# Side-chain and backbone chemistry at a nanobody interface with an inhibitor I9 domain

This site asks a binder to cover exposed hydrophobic side chains on a β-sheet while accommodating the acidic residues and backbone polar groups around them. Burying the first is generally favorable, whereas burying the others is costly unless they find hydrogen-bond partners. The target is an inhibitor I9 domain-containing protein from Capnocytophaga.

Target sequence: MNKFFLISIGLMLFSCKTLQKKVEQRDTDTLILLYEAATPTASLKKEFAKYGAEILYEYKNINGFAIRIPKEKSLEQAKTHFSKVKGVLSVEKDEKVEINQ

Starting nanobody: QVQLVESGGGLVQAGGSLRLSCAASGFTVSRYLNGWYRQAPGKQRELVAAITSSGTANYADFVEGRFTISRGNAKNTVYLQMNSLSVEDTAVYYCATLRLISERPLEVYWGQGTQVTVSS

Predicted complex (target, then binder):
Amino acid sequence: MNKFFLISIGLMLFSCKTLQKKVEQRDTDTLILLYEAATPTASLKKEFAKYGAEILYEYKNINGFAIRIPKEKSLEQAKTHFSKVKGVLSVEKDEKVEINQ
Amino acid sequence: QVQLVESGGGLVQAGGSLRLSCAASGFTVSRYLNGWYRQAPGKQRELVAAITSSGTANYADFVEGRFTISRGNAKNTVYLQMNSLSVEDTAVYYCATLRLISERPLEVYWGQGTQVTVSS
């Protein structure tokens, strides 16, 4: 009885550890987009709207936007899509940041 | 404290080269998006080059292959190598680090700037 019970517990622990290692808990629905200063921001906002992306923040002083991608769309595909938009220089995924002093 | 300090600016003749450095303290530059910006008198600050946390570099069209952004791993420093300089490159150059904190506005850290003056 004890041997069978111990074996069952061991198998469940291995399965959980394996799956957890593959999953990194990040808030990754956001892209940071930097644009060339000459780019009309109105044209970029139209592209965001067509894609269904939500503008979270507009950072005029760095020529940038933070945009949220709809959950039904791939963040990686969205990054590729916006990297091809005229006037866009850089698209980077949002990453959780550890706060250091 | 988080700090960025630029150096390497100065006076240079057209066709010359400069290497700008941006030394960071209080954080690790390779974890974030880093950029070089410039501002000429009477003009808006404009993105020159950016390097992502994965090391991908991107440049404004006006750079035309003349500049290279890079990072020094051991020195926690972002560089801008500037070659074939022309008078139109005269500006104050600023480095920036862009920190995204989940569900909060993007935090932007700026250096104080370094003057680049290209003489004909």
């Amino acid at each position: 009885m004890n041997k069978f019970f111990l074996i069952s517990i061991g198998l469940m622990l291995f399965s959980c550890k394996t799956l957890q290692k593959k999953v990194e808990q990040r808030d990754t629905d956001t892209l940071i987009l930097l644009y060339e200063a000459a780019t009309p921001t109105a044209s970029l906002k139209k592209e965001f709207a067509k894609y269904g992306a939500e503008i979270l923040y507009e950072y005029k002083n760095i020529n940038g936007f933070a945009i949220r991608i709809p959950k039904e769309k791939s963040l990686e595909q969205a990054k590729t899509h916006f990297s091809k938009v005229k006037g866009v220089l850089s698209v980077e995924k949002d990453e959780k940041v550890e706060i250091n002093q | 404290q988080v700090q960025l300090v630029e150096s390497g600016g100065g006076l240079v003749q057209a066709g010359g080269s400069l290497r700008l450095s941006c030394a960071a303290s209080g954080f690790t530059v390779s974890r974030y998006l880093n950029g070089w910006y410039r501002q000429a008198p009477g003009k808006q600050r404009e993105l020159v080059a950016a390097i992502t946390s994965s090391g991908t570099a991107n440049y404004a069209d006006f750079v035309e292959g003349r500049f290279t952004i890079s990072r020094g791993n051991a020195k926690n420093t972002v560089y801008l190598q500037m070659n074939s300089l022309s008078v139109e490159d005269t500006a104050v150059y600023y480095c920036a680090t862009l920190r995204l904190i989940s569900e909060r506005p993007l935090e932007v850290y700026w250096g104080q700037g370094t003057q680049v003056t290209v003489s004909s």

Every structure and binding outcome described here is computed, not measured. Numbering runs sequentially along each chain, without an antibody scheme, and residues belong to the nanobody unless marked as the target's.

In the starting model, framework residues Y37, L47 and W110, with L33 in CDR1 and L98 and V108 in CDR3, cover target L34, I62 and L89. CDR2 meets target E92, while CDR3 extends over target I32, Y57, Y59 and D94. Each round mutates the baseline, the best design so far.

## 1. Y32K, Y59F, R104T, L106V

On this prediction, these mutations leave binding about the same, so the baseline stands. In CDR1, K32 gives up the tyrosine's contact with target V97. V106 loses target I32 but keeps its backbone hydrogen bond to target Y59. Nanobody positions 59 and 104 remain marginal contacts.

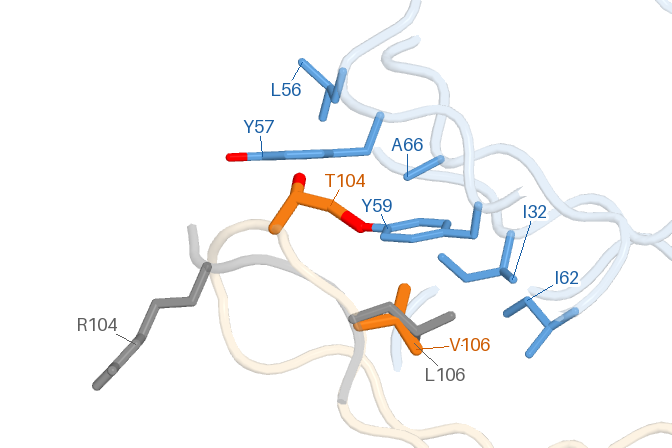
L106V and R104T beside target I32, Y57 and Y59, with old side chains gray, new ones orange and target residues blue. Each close-up shows one of several predicted models, with close polar atoms joined by dashes; some don't hold up in repeat predictions, and the text doesn't count them.

## 2. N58Q, L98Y, E103K

With these swapped in, the nanobody ends up a much weaker predicted binder. Beforehand, N58 hydrogen-bonds to the backbone of target L89, L98 rests against target L34 and I62, and E103 lies near the like-charged target D27. The mutant cannot be placed reliably. Tyrosine may crowd the hydrophobic patch, but the cause is unresolved.

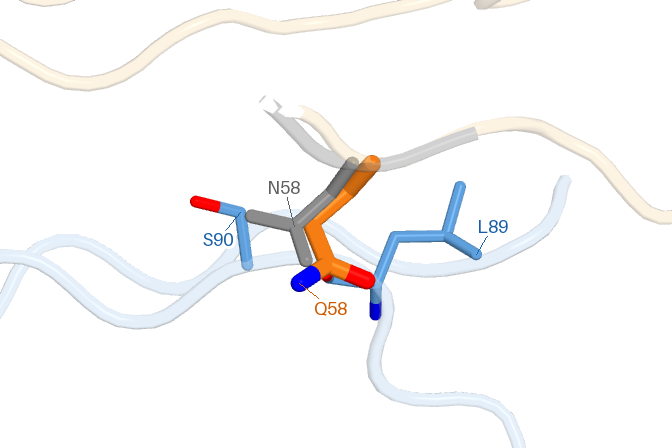
N58Q beside target L89 and S90.

## 3. L100F, I101L, L106V

The predicted binding outlook for this CDR3 set is positive, and it becomes the baseline. F100 keeps the leucine's contacts with target I32 and D94, though not target T30. L101 gains a backbone hydrogen bond to target D94, and V106 preserves the existing contacts. The broader ring and new bond plausibly outweigh the loss of S53's hydrogen bond to target E92.

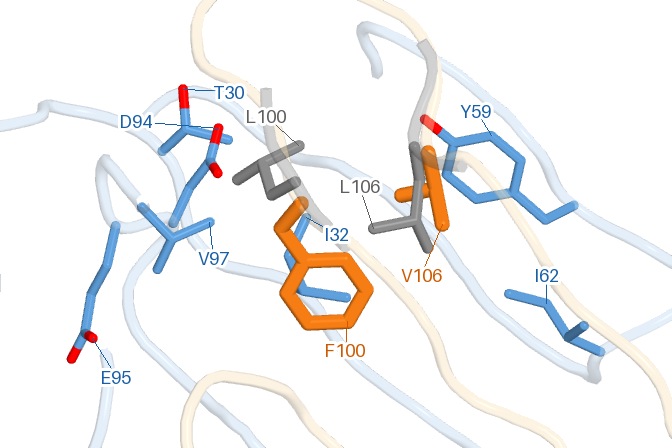
L100F and L106V among target I32, Y59 and D94.

## 4. A50W

As modelled, A50W makes binding much weaker. The CDR2 alanine only grazes target L34, whereas tryptophan presses against target L89 and S90. L47 loses its backbone hydrogen bond to target N63, and N58 its packing against target L89, suggesting that the bulky ring wedges its neighbors away.

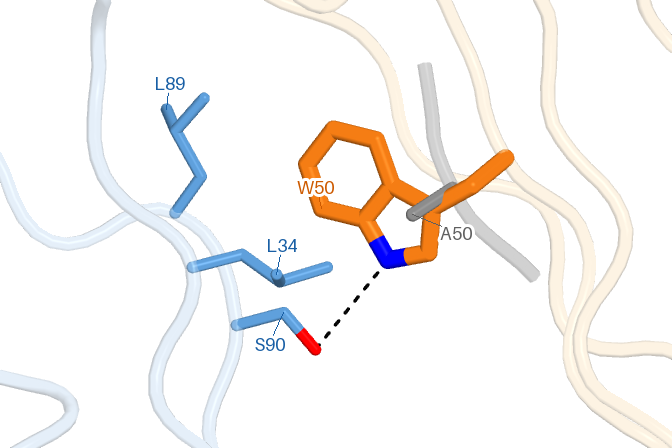
A50W with target L34, L89 and S90.

## 5. G26S, R31D, F100N, P105F

These mutations yield a weaker predicted binder. N100 hydrogen-bonds to target D94 but leaves target I32, and L101's backbone bond disappears. F105 only brushes target Y57, which R104 now lies against. In CDR1, neither S26 nor D31 holds a contact. Trading hydrophobic cover for a polar bond may contribute.

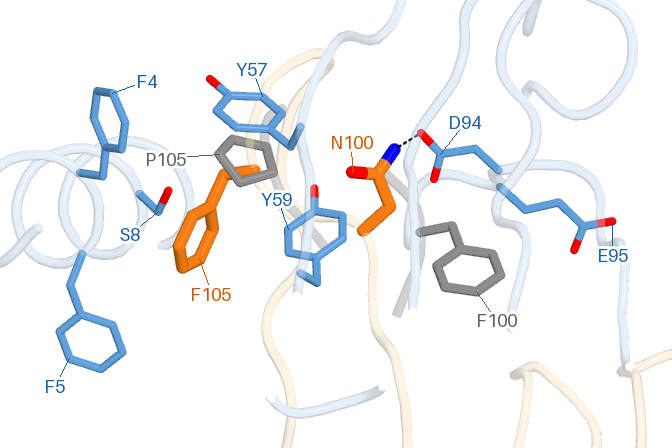
F100N and P105F near target Y57, Y59 and D94, with the old binder overlaid on the new pose.

## 6. R104G

The computed outlook for R104G is negative. Arginine and glycine both merely skim target Y57 and Y59, so the contacts do not explain the result. In this version of the loop, glycine may add flexibility without gaining an interaction in return.

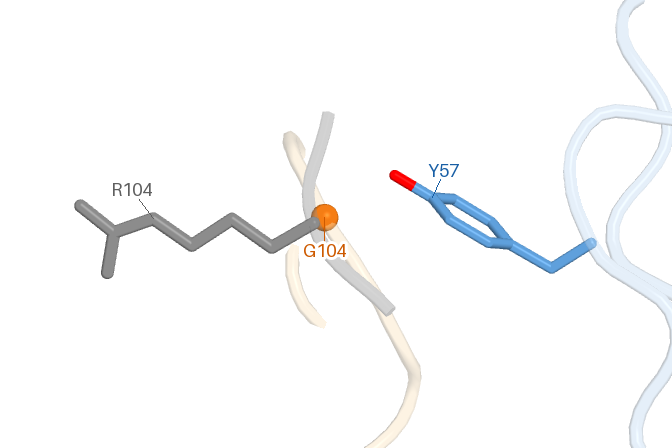
R104G beside target Y57.

## 7. N58H, L98I, P105V

On this prediction, these mutations weaken binding. H58 keeps the bond to the backbone of target L89 and adds one to target E92, but the nanobody shifts. I98 and L33 lose target L34, V105 loses target Y57, Y32 loses target V97, and L101's bond to target D94 breaks. The polar gain apparently cannot offset these losses.

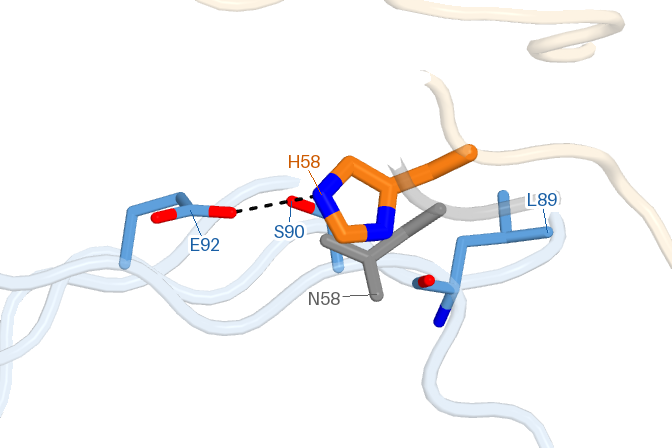
N58H with target L89, S90 and E92.

## 8. L33F, T52N, P105F

With this set, the nanobody is expected to bind more weakly. F33 still covers target L34, and N52 adds a hydrogen bond to target E92. However, F105 loses the proline's contact with target Y57, and CDR3 backbone bonds to target Y59 and D94 vanish. Removing the rigid proline may unsettle the loop.

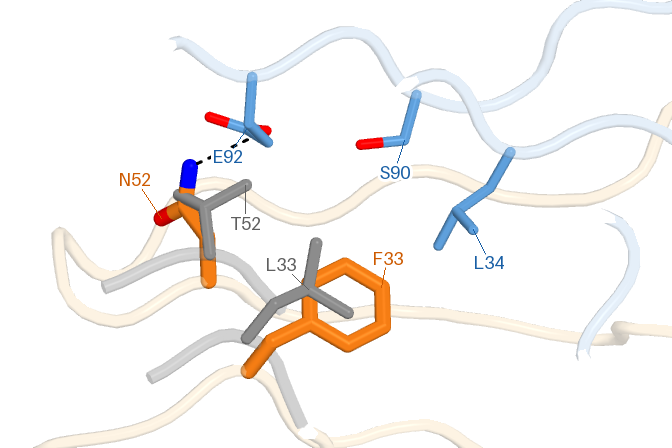
L33F and T52N near target L34, S90 and E92.

## 9. F27L, L98R, P105N

The predicted outlook here is strongly negative. In the baseline, F27 grazes target I99, L98 covers target L34 and I62, and P105 meets target Y57. No dependable model of the mutant complex emerges. Placing a charge on the hydrophobic patch is a likely cause, although L98R is not isolated.

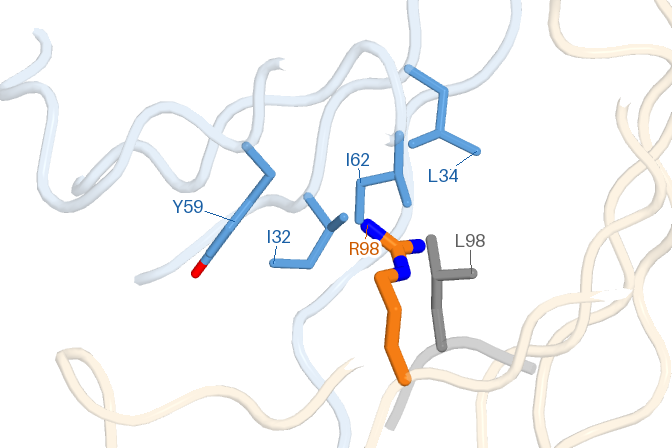
L98R among target I32, L34, Y59 and I62.

## 10. R31N, S54E, R99A, S102G

As modelled, these mutations strengthen binding, and all are carried forward. G102 takes over from L101 in forming a backbone hydrogen bond to target D94, perhaps because glycine permits turns that serine disfavors. N31 stays peripheral, while E54 and A99 make no lasting contact. The contacts alone do not locate the gain.

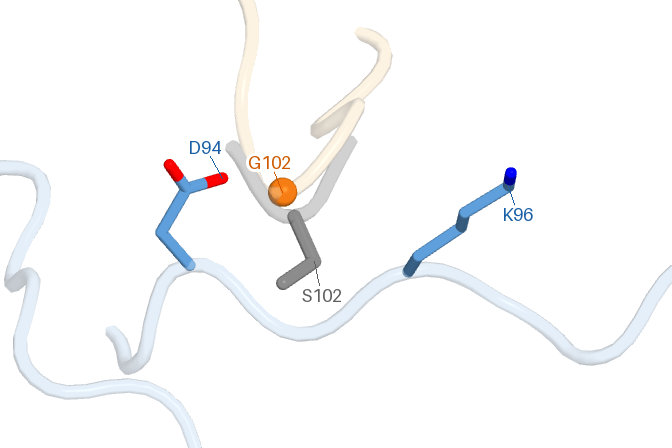
S102G near target D94 and K96, with the old binder overlaid on the new pose.

## 11. L98I, A99R, F100L, L101P

These swaps leave a much weaker predicted binder. I98 and L100 maintain hydrophobic contact, while R99 and P101 do not engage the target. G102 loses its bond to target D94, possibly because proline constrains the adjacent turn. An E54 salt bridge to target K79 and an S53 hydrogen bond to target E92 do not compensate.

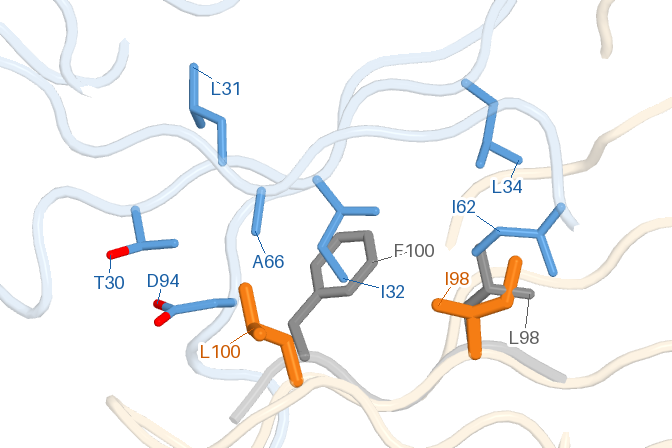
F100L and L98I near target I32, L34, I62 and D94, with the old binder overlaid on the new pose.

## 12. T52L

The computed outlook for T52L is negative. Both side chains lie against target E92, but leucine offers the carboxylate no polar group, and E54 now sits near the same negative charge. Desolvation and repulsion are plausible costs.

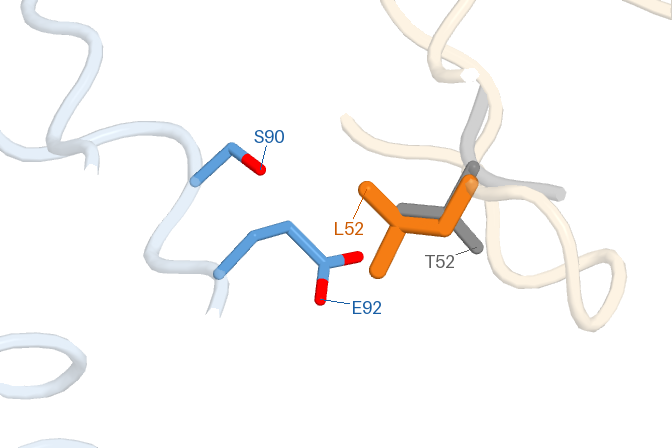
T52L beside target S90 and E92.

## 13. L101D, G102R, E103W

On this prediction, these mutations reduce affinity. R102 reaches target E95 and W103 meets target R26, but the glycine's backbone bond to target D94 is gone. D101 approaches target E98 and E54 approaches target E92, so like-charge repulsion may add to the penalty.

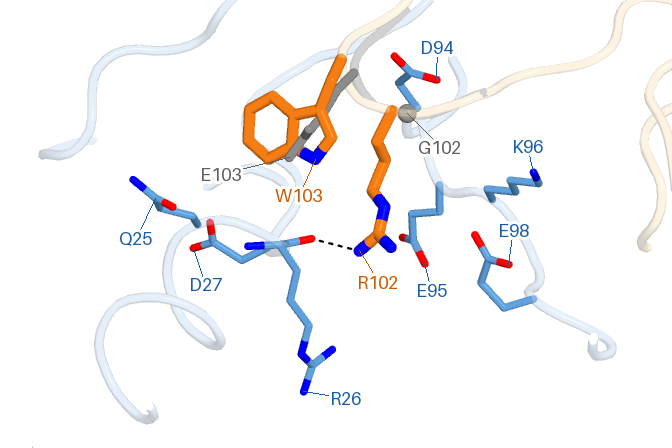
G102R and E103W near target R26, D94 and E95.

## 14. L98I, L101Y, E103Q, P105V

With these in place, predicted binding ends up much weaker. I98 loses target L34, V105 leaves target Y57, and V106's backbone bond to target Y59 breaks. Y101 and Q103 make only glancing contacts. CDR2 gains polar interactions with target E92 and K79, which appear insufficient to replace CDR3's hold.

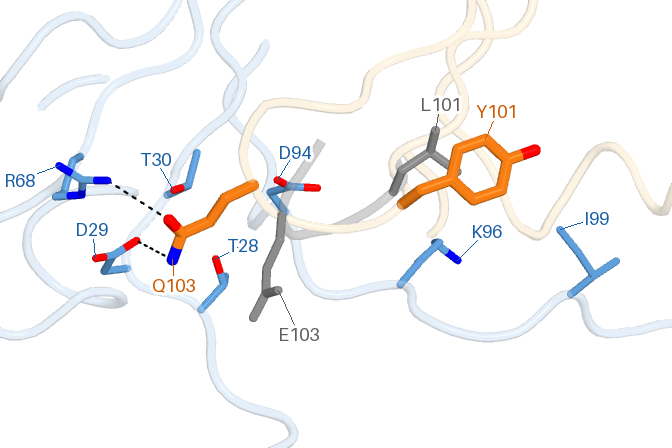
E103Q and L101Y near target D94, K96 and I99.

## 15. L98I

The predicted outlook for L98I alone is neutral, and the baseline keeps leucine. Isoleucine, similar in size and hydrophobicity, also covers target L34 and I62. This suggests that the earlier setbacks involving L98I depend on the accompanying mutations.

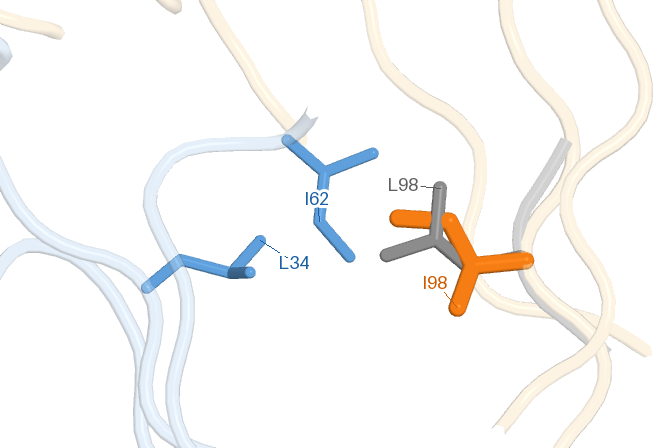
L98I against target L34 and I62.

## 16. F100H, E103W, P105F

As modelled, these mutations weaken binding sharply. W103 settles against target T30, L56 and Y57, with backbone bonds to target Y59 and D94. Yet the more polar H100 hardly reaches target I32, F105 disengages, and G102 and V106 lose their backbone bonds. The tryptophan's gains seem to accompany a costly loop rearrangement.

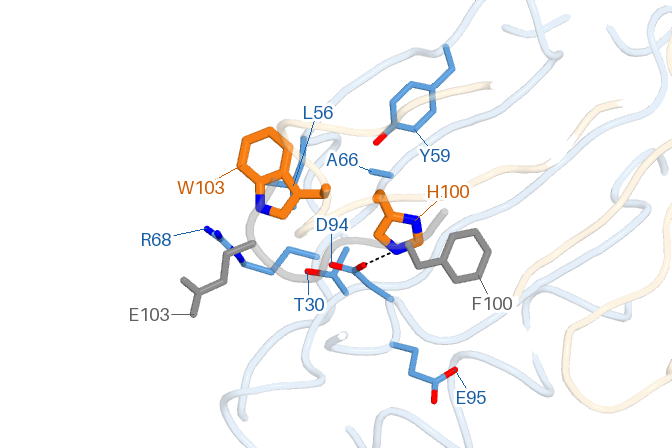
F100H and E103W among target T30, L56, Y59 and D94.

## 17. R104G

Swapping R104G into the current baseline gives a stronger predicted binder, and the mutation is kept. Where arginine only brushes target D94, glycine forms backbone hydrogen bonds to target Y59 and D94, although N58 loses its bond to target L89. The contrast with round 6 points to the round 10 mutations, perhaps nearby G102, letting the loop use glycine's freedom.

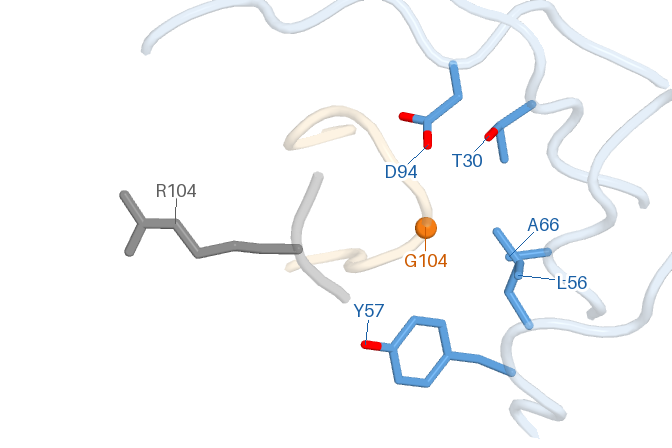
R104G near target T30, Y57 and D94, with the old binder overlaid on the new pose.

## 18. G26K, F100Y, Y109F

The computed outlook for this set is strongly negative. Y100 leaves target I32 for target E95, K96 and V97, and backbone bonds break from G102 and E103 to target D94 and from G104 to target Y59. F109 meets target I99, which K26 grazes. The added hydroxyl at position 100 may redirect the loop, though its effect is not isolated.

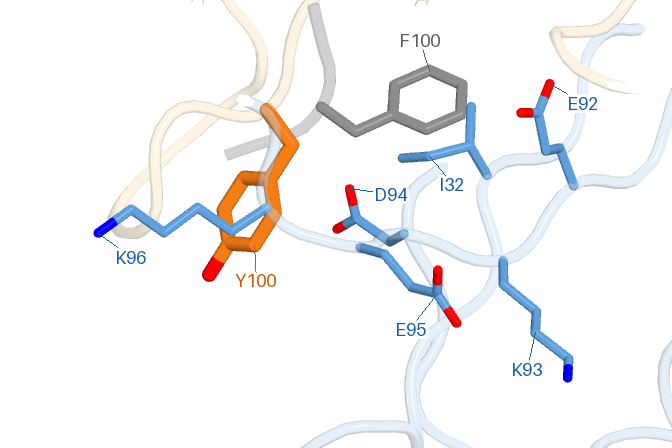
F100Y among target I32, E92, D94 and K96.

## The resulting design and what the target favors

The best design comes from round 17 and is predicted to bind far better than the start. It carries R31N, S54E, R99A, L100F, I101L, S102G, R104G and L106V.

Final sequence: QVQLVESGGGLVQAGGSLRLSCAASGFTVSNYLNGWYRQAPGKQRELVAAITSEGTANYADFVEGRFTISRGNAKNTVYLQMNSLSVEDTAVYYCATLAFLGEGPVEVYWGQGTQVTVSS

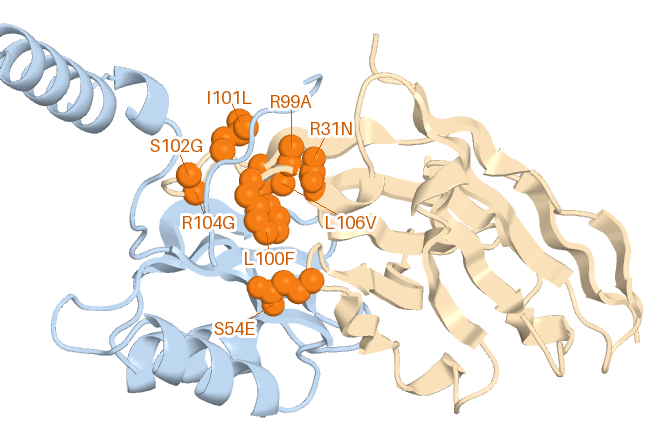
The final complex, with the target pale blue, the nanobody pale orange and side chains that differ from the start as orange spheres.

The predictions favor close hydrophobic cover of target L34, I62 and L89 by L33, Y37, L47, V108 and W110, with leucine or isoleucine at position 98. They also favor phenylalanine at 100 and a compact aliphatic residue at 106 over target I32, with proline at 105 against target Y57, although these preferences come from combined mutations.

At target Y59 and D94, the models prefer hydrogen bonds from the CDR3 backbone, with glycines at 102 and 104. The benefit of G104 depends on the surrounding sequence. Position 50 is best kept small, and position 52 does better with threonine than leucine beside target E92.

The predictions argue against a bulky or charged residue at 98, a polar replacement for F100 and further acids near the target's carboxylates. Above all, they disfavor new contacts gained at the expense of CDR3's backbone bonds and hydrophobic packing.